User: The target is a DUF4123 domain-containing protein from Morganella morganii.

Target sequence: MATWRTWIKQAGGGNIYFLLNKLAQPDPVVQFYAADWVEESYPLYAGTSLSHLREQGPWLVKVKWQNLNNMAEALDTHLFPGSGWAYHSTETYEDQIIHWQRQHFVIFQGGRTDFPLI

Starting minibinder: MSEKEKIKEEIYEVKVQIANVEMNLFILDIEEKNGIKVFPIWGEGSKVSKEEIIEELKKLAEKLRKLAEKLEQ

The predicted pose of the binder on its target:
Amino acid sequence: MATWRTWIKQAGGGNIYFLLNKLAQPDPVVQFYAADWVEESYPLYAGTSLSHLREQGPWLVKVKWQNLNNMAEALDTHLFPGSGWAYHSTETYEDQIIHWQRQHFVIFQGGRTDFPLI
Amino acid sequence: MSEKEKIKEEIYEVKVQIANVEMNLFILDIEEKNGIKVFPIWGEGSKVSKEEIIEELKKLAEKLRKLAEKLEQ
Repeated sequence: MATWRTWIKQAGGGNIYFLLNKLAQPDPVVQFYAADWVEESYPLYAGTSLSHLREQGPWLVKVKWQNLNNMAEALDTHLFPGSGWAYHSTETYEDQIIHWQRQHFVIFQGGRTDFPLI
Repeated sequence: MSEKEKIKEEIYEVKVQIANVEMNLFILDIEEKNGIKVFPIWGEGSKVSKEEIIEELKKLAEKLRKLAEKLEQ
């Protein structure tokens, strides 16, 4: 049986990140904040050409390590419709944002003004 | 519901689908890089696949085509 507790153990020493679509109903970012699970969150369209849509798109969320067991129990007992993924990485929260921005730029460069890299 | 409100709802669904595609592309890259499976929070799928992303893109293209037809009428 696949469970959140089992999956969290596979992370080893890495950080756990969530990629959440704020357009889902109910809004999963609001739900994570209400549960007090959020250590850091970033609207991934910020810093891109879609910044004006930052409240209508994907968000990166880093979960408080202290809440992982409570989160796992809550998620295992409640399934919510919507779009979202959990993953782990040994790279920093900031590295996740940089990786997203590079992917976003590659996807949209064909129809957009090229931006020089900083 | 007015026709304008119906079009706004369809555009909202397009925004959801575009965000999901970009998220799924990101997750596919993470899975390939890390070798450890990602875990879907909401809904049933247990993994991201390129085939599913392609099918979602095709559905999105058809939805956009139909929206254009509605505006021509």

Where does the binder sit?

Expert: Its first helix lies across target Leu19, Asn21, Trp85 and Trp100, while the following loop pairs with the target backbone at Gly84 and Ala86. All structures and outcomes here are computed predictions, unconfirmed by experiment. Each design is compared with the parent, the best design so far.

User: If you tried V16M, N20H, F26K and I27L, what would you anticipate?

Expert: A large decline in predicted binding, so the parent stays. Binder Phe26 and Ile27 originally cover target Leu19 and nearby aromatics, while binder Val16 and Asn20 hydrogen-bond to target Asn21. Burying lysine there may be costly, but the mutant cannot be placed reliably.

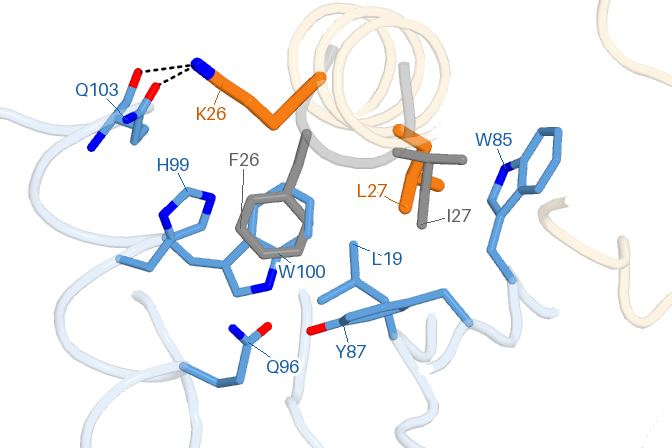
F26K and I27L near target Leu19, Trp85 and Trp100, with old side chains gray, new ones orange and target residues blue. Throughout, dashed lines are the polar contacts of just the one model drawn; the description keeps to bonds found in a majority of the models.

User: What happens when the binder carries N24M, I30L, F39M and I41M?

Expert: Predicted binding improves, and this becomes the parent. Binder Met41 keeps isoleucine's contacts and also reaches target Leu20, Phe32 and Phe80, suggesting that the longer, flexible chain fills a hydrophobic pocket better. Binder Met24 trades a hydrogen bond to target Trp85 for packing, while binder Leu30 and Met39 largely preserve existing contacts. No mutation can be credited alone.

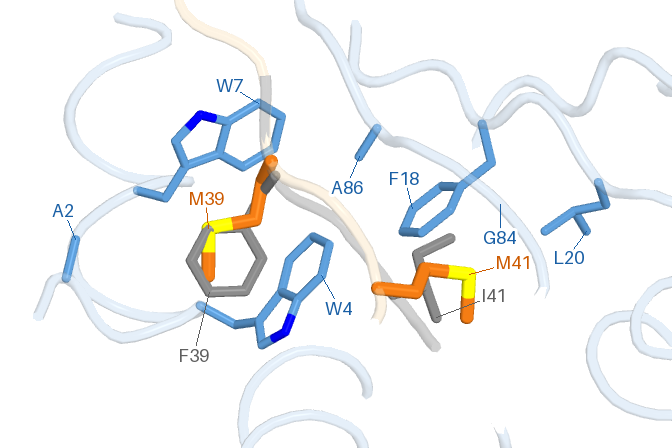
I41M and F39M near target Trp4, Trp7, Phe18 and Leu20.

User: Would the E22N, I36H, M39L variant bind better or worse than the parent?

Expert: Neither; it is predicted to be about the same and is not kept. Binder Asn22 retains glutamate's hydrogen bond to target Tyr45 but loses the one to target His104. Binder His36 only grazes the surface, and binder Leu39 preserves the backbone pairing with target Ala86.

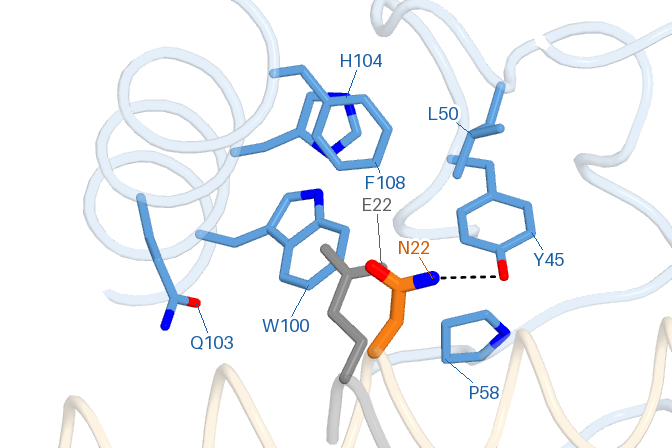
E22N near target Tyr45, Trp100 and His104.

User: What would you expect from Y12F, I36V and I54V?

Expert: A predicted decline, leaving the parent in place. Binder Phe12 still rests against target Leu23 but lacks tyrosine's hydroxyl and loses the hydrogen bond to that residue's backbone, a plausible cost. The smaller binder Val36 also loses target Tyr87. Binder position 54 makes no lasting contact either way.

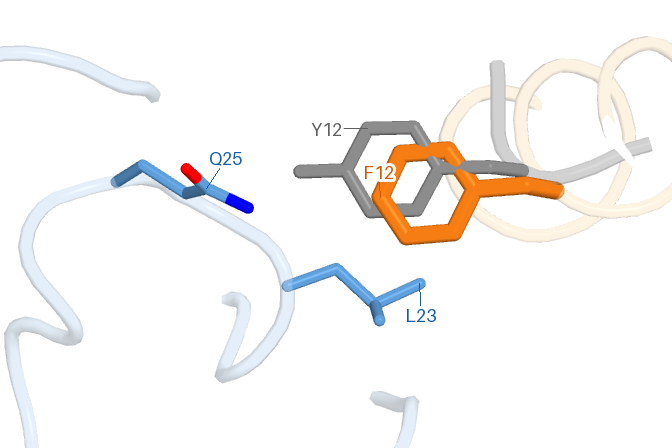
Y12F beside target Leu23 and Gln25.

User: How does binding respond to E22A, K37S and M41L?

Expert: It is predicted to stay level, so the parent remains. Binder Leu41 still touches target Trp4, Phe18 and Leu20, though no longer Phe32 or Phe80. Binder Ser37 gains a hydrogen bond to target Trp7. Binder Ala22 gives up glutamate's side-chain bonds, which may be dispensable or compensated.

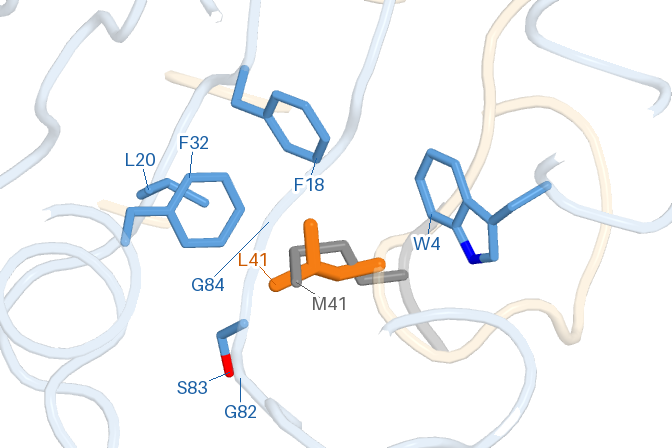
M41L among target Trp4, Phe18, Leu20 and Phe32.

User: Is a design with Y12D, E22Q, L25Q and I36S better or worse?

Expert: Worse, by prediction, and it is dropped. Binder Asp12 loses tyrosine's hold on target Leu23, binder Gln25 stops packing against target Gln103 and Ile107, and binder Ser36 loses target Tyr87. Binder Gln22 keeps the bond to target Tyr45, so lost nonpolar packing seems the likelier cause.

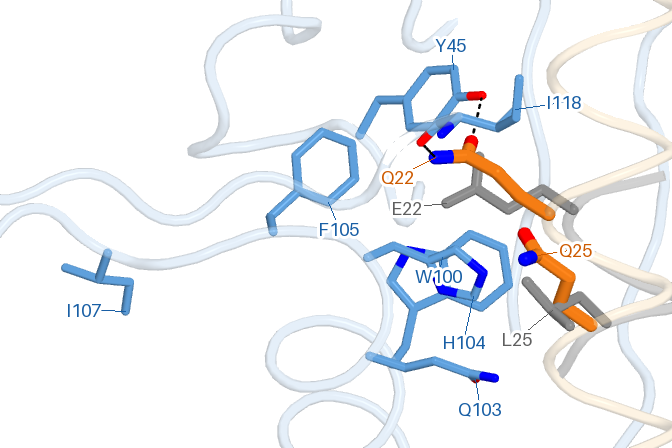
E22Q and L25Q near target Tyr45, Gln103 and Ile107.

User: If you tried K15Q, V16I, M23N and F26H, what would follow?

Expert: A steep predicted decline, with no dependable binding arrangement. In the parent, which stays, binder Met23 and Phe26 both press against target Leu19 and Trp100. More polar replacements probably suit that oily patch poorly, though the mutations at binder positions 15 and 16 may contribute.

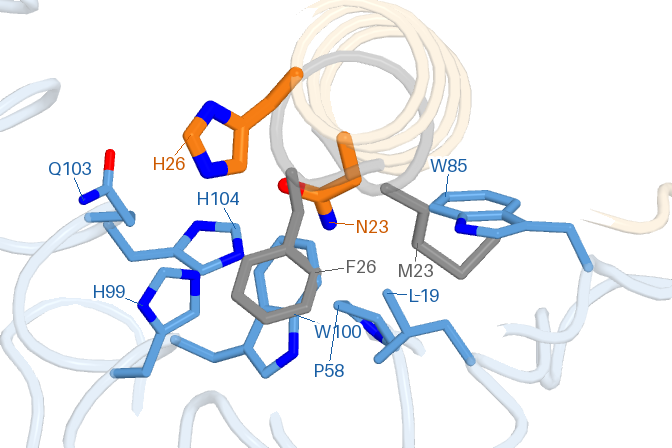
M23N and F26H near target Leu19, Pro58 and Trp100.

User: What happens with V16T, I18P, A19W and I27S?

Expert: Predicted binding deteriorates sharply, and the design is discarded. Its placement is uncertain, but the parent suggests several causes. Binder Ala19 sits against target Gly57, where tryptophan may not fit; proline tends to disrupt helices; and serine removes the bulk that binder Ile27 sets against target Leu19, Trp85 and Tyr87.

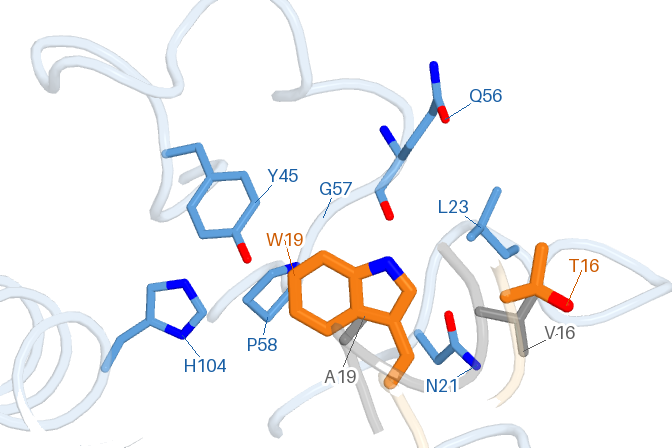
A19W and V16T near target Asn21, Leu23 and Gly57.

User: Would the K15T, L25V, I54F, K58E variant bind the target better or worse than the parent?

Expert: Far worse in the prediction, so it is not kept. Binder Thr15 touches target Leu53 but loses lysine's hydrogen bond to target Gln56, and binder Tyr12 and Val16 lose hydrogen bonds too. Binder Val25 no longer reaches target Ile107. Binder Phe54 and Glu58 gain packing and a salt bridge, respectively, with target Arg112, apparently too little to offset the first helix's losses.

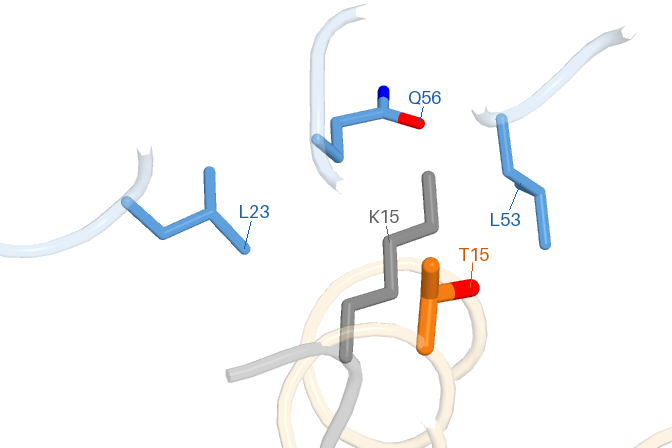
K15T near target Leu23, Leu53 and Gln56.

User: What would you anticipate from N20D, I36V and A61S?

Expert: Essentially no predicted change, and the parent stands. Binder Asp20 keeps the bond to target Asn21 and adds one to target Ser83, binder Val36 retains target Tyr87, and binder Ser61 newly bonds to the backbone of target Asp114. The contacts do not explain why these additions bring no gain.

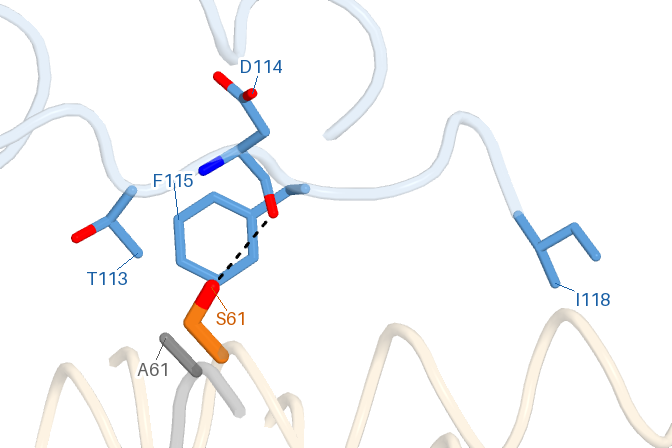
A61S near target Thr113, Asp114 and Phe115.

User: What happens when the binder carries A19N, E22A and D29Y?

Expert: Binding is predicted to improve, giving a new parent. Where alanine touches only target Gly57, binder Asn19 also hydrogen-bonds to target Asn21, Tyr45 and the Gln56 backbone, so a compact amide seems to suit this polar spot. Binder Tyr29 lies against target His99, Gln103 and Phe115, where aspartate makes little contact. Binder Ala22 mostly disengages. Their separate contributions are unresolved.

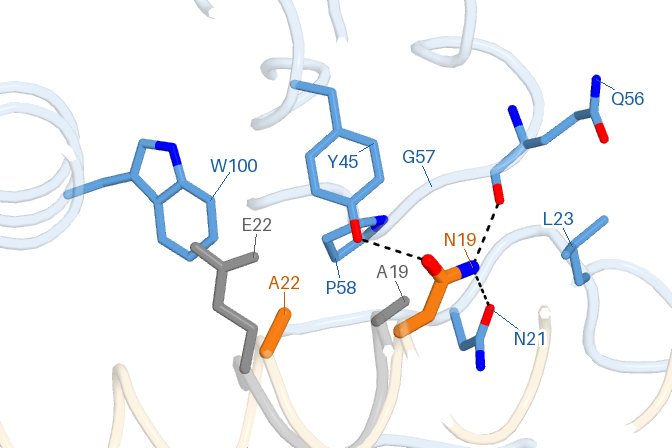
A19N and E22A near target Asn21, Tyr45 and Gln56.

User: Would the M23I, F26Y, M39Q, A61H variant bind better or worse?

Expert: Better, as modelled, and all four carry forward. Binder Tyr26 keeps phenylalanine's packing and adds hydrogen bonds to the backbone of target Gln96 and Trp100, plausibly through its hydroxyl. Binder His61 reaches target Arg112 and Phe115, which alanine does not. Binder Ile23 preserves most of methionine's contacts, and binder Gln39 keeps the backbone pairing. The gain belongs to the set.

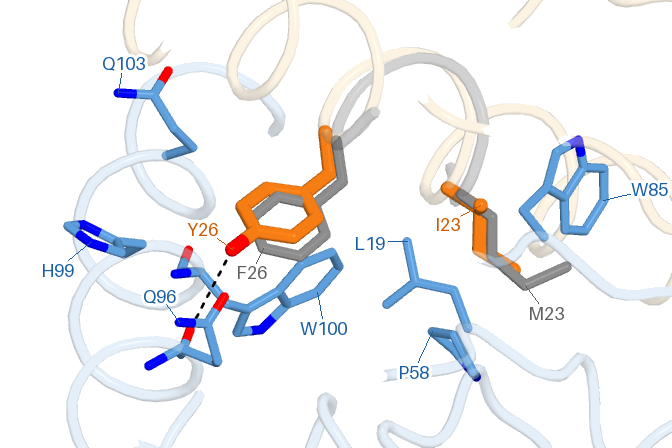
F26Y and M23I near target Leu19, Gln96 and Trp100.

User: If you tried I36L, Q39W, M41D and H61W, what would you expect?

Expert: A predicted decline, so the parent holds. Binder Asp41 loses methionine's pocket contacts and its backbone bond to target Gly84, probably because a charge is hard to bury among aromatics. Binder Trp61 loses the bond to target Arg112, while binder Leu36 and Trp39 keep their main partners.

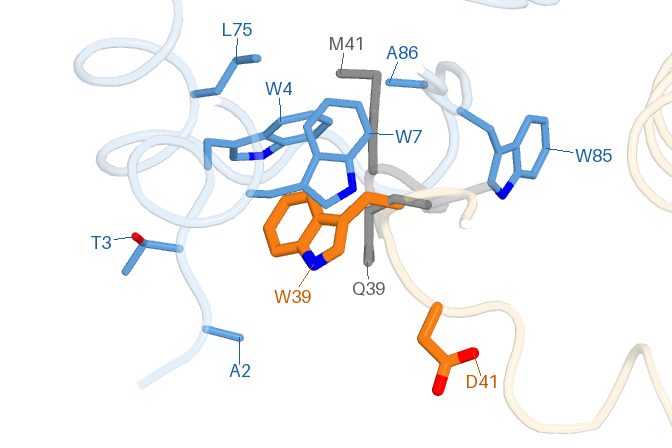
Q39W and M41D near target Trp4, Trp7 and Ala86.

User: How does binding respond to N20Q, Y29L, W42T and E62W?

Expert: It is expected to deteriorate greatly, and the design is dropped. Binder Thr42 loses tryptophan's packing and hydrogen bond with target Phe80, binder Gln20 no longer bonds to target Asn21, and binder Leu29 exchanges target His99 and Gln103 for Ile107. Binder position 62 remains uninvolved. Several supports seem to weaken together.

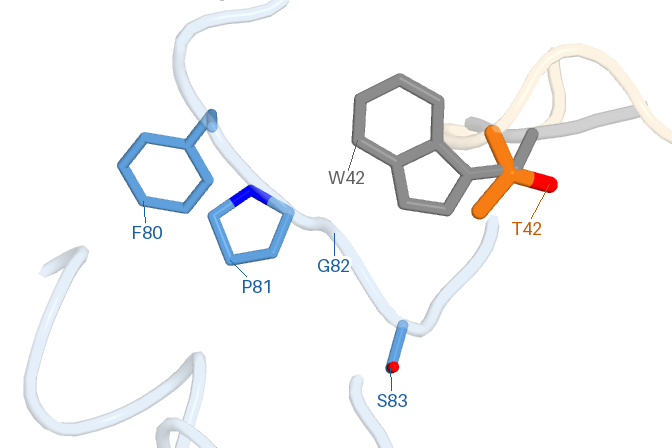
W42T beside target Phe80, Pro81 and Gly82.

User: Is a design with N20Q, I23E and M41Q better or worse than the parent?

Expert: Much worse by prediction, with no trustworthy placement, so the parent stays. Binder Ile23 normally sits against target Leu19, Pro58 and Trp85, and binder Met41 against target Trp4, Phe18 and Phe80. Making both polar probably undermines helix and loop at once, and N20Q may again cost a hydrogen bond.

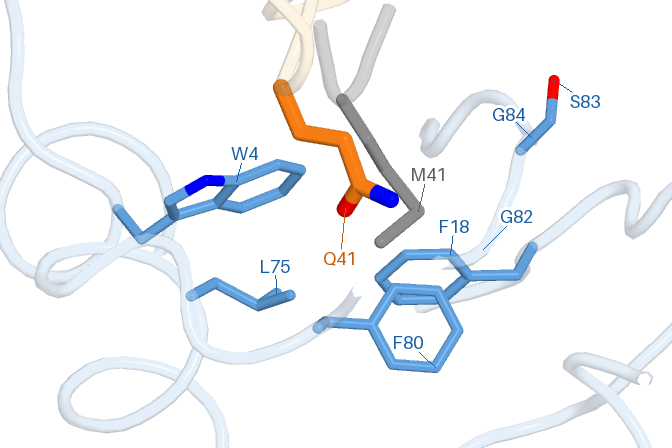
M41Q near target Trp4, Phe18 and Phe80.

User: What would you anticipate from I23V, V38F and Q39L?

Expert: A decline in computed binding, so these are set aside. The shorter binder Val23 loses target Asn21, binder Phe38 shifts from target Trp85 to Tyr87, and binder Leu39 loses target Met1. Binder Tyr26 also loses its bond to target Trp100, suggesting that shape matters even among hydrophobic replacements.

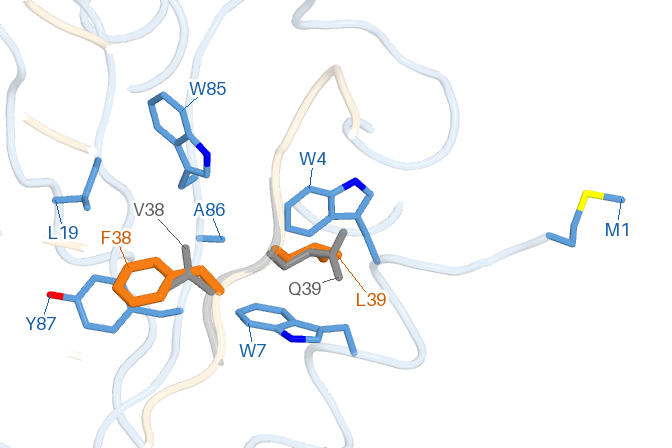
Q39L and V38F near target Trp4, Trp7, Trp85 and Tyr87.

User: What happens with M41K, E62R and L64G?

Expert: Predicted binding falls steeply, and the parent remains. Binder Lys41 leaves methionine's pocket for target Trp85 and loses the backbone bond to target Gly84, so positive charge seems unwelcome there too. Binder Gly64 surrenders leucine's packing against target Phe115 and Ile118 and may loosen its helix. Binder Arg62 makes no lasting contact.

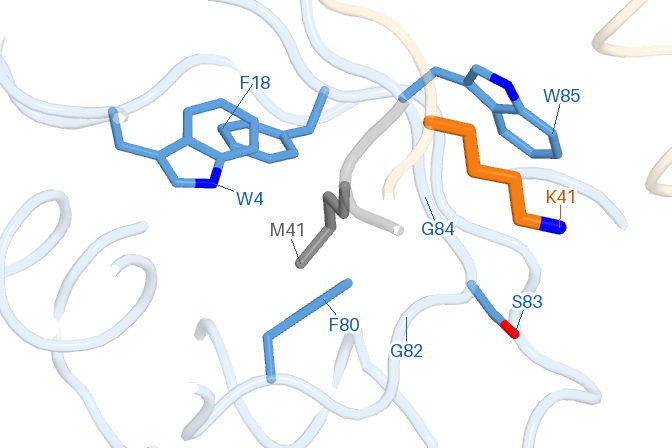
M41K near target Trp4, Phe18, Gly84 and Trp85.

User: Would the Y12F, Y26E, I36V, L64A variant bind better or worse?

Expert: Far worse, by prediction, and it is not kept. The complex is too uncertain to read contacts from. Replacing binder Tyr26 with glutamate would put a charge where a ring covers target Leu19 and Trp100, a likely penalty, while the other mutations remove a hydroxyl and trim packing side chains.

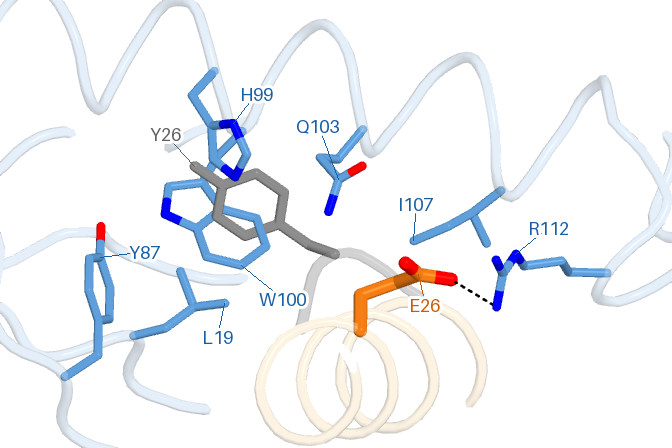
Y26E near target Leu19, His99, Trp100 and Gln103.

User: If you tried I27F, K50F, K58E and A68P, what would you expect?

Expert: A large predicted decline, leaving the parent unchanged. Binder Phe27 adds target Leu19 and Tyr87 to its contacts, yet binder Asn19 loses target Tyr45 and Pro58, so the ring may displace the helix. Binder Pro68 loses target Leu117 and could distort the second helix. Binder positions 50 and 58 lose only marginal contacts.

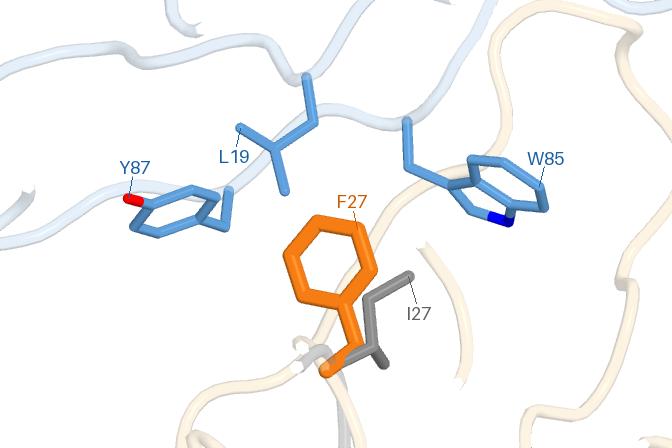
I27F near target Leu19, Trp85 and Tyr87.

User: Which design is best overall?

Expert: The one carrying A19N, E22A, M23I, N24M, F26Y, D29Y, I30L, F39Q, I41M and A61H. It is predicted to bind far better than the start, with a confidently modelled interface.

Final sequence: MSEKEKIKEEIYEVKVQINNVAIMLYILYLEEKNGIKVQPMWGEGSKVSKEEIIEELKKLHEKLRKLAEKLEQ

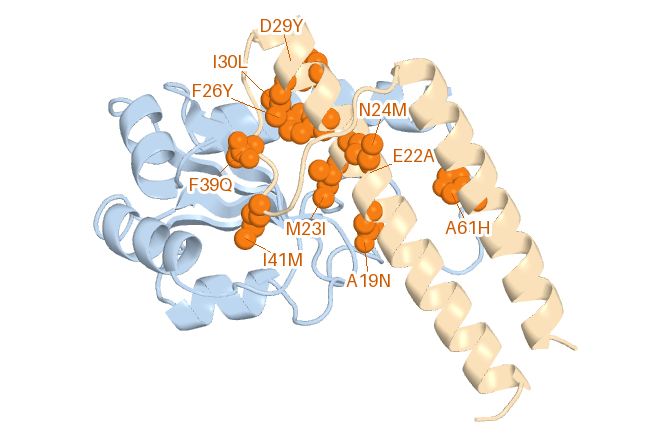
The final complex, with the target pale blue, the binder pale orange and side chains that differ from the start as orange spheres.

User: What does this target want from a binder?

Expert: Because the mutations come in groups, individual preferences are inferences. On the binder's first helix, the predictions favor isoleucine or methionine at 23, tyrosine or phenylalanine at 26 and isoleucine at 27, covering the patch around target Leu19, Trp85 and Trp100. Alongside, they favor hydrogen bonds from binder Tyr12, Asn19 and Asn20, and ring packing from binder Tyr29.

In the binder's loop, they favor methionine or leucine at 41 against target Trp4 and Phe18, tryptophan at 42 against target Phe80, and intact backbone pairing with target Gly84 and Ala86. Binder His61, Leu64 and Ala68 extend the interface onto the target's C-terminal stretch, while binder positions 22 and 39 appear tolerant.

The predictions disfavor charged or strongly polar side chains at binder positions 23, 26 and 41, proline or glycine within the helices, and new peripheral contacts that come at the expense of the first helix's hydrogen bonds.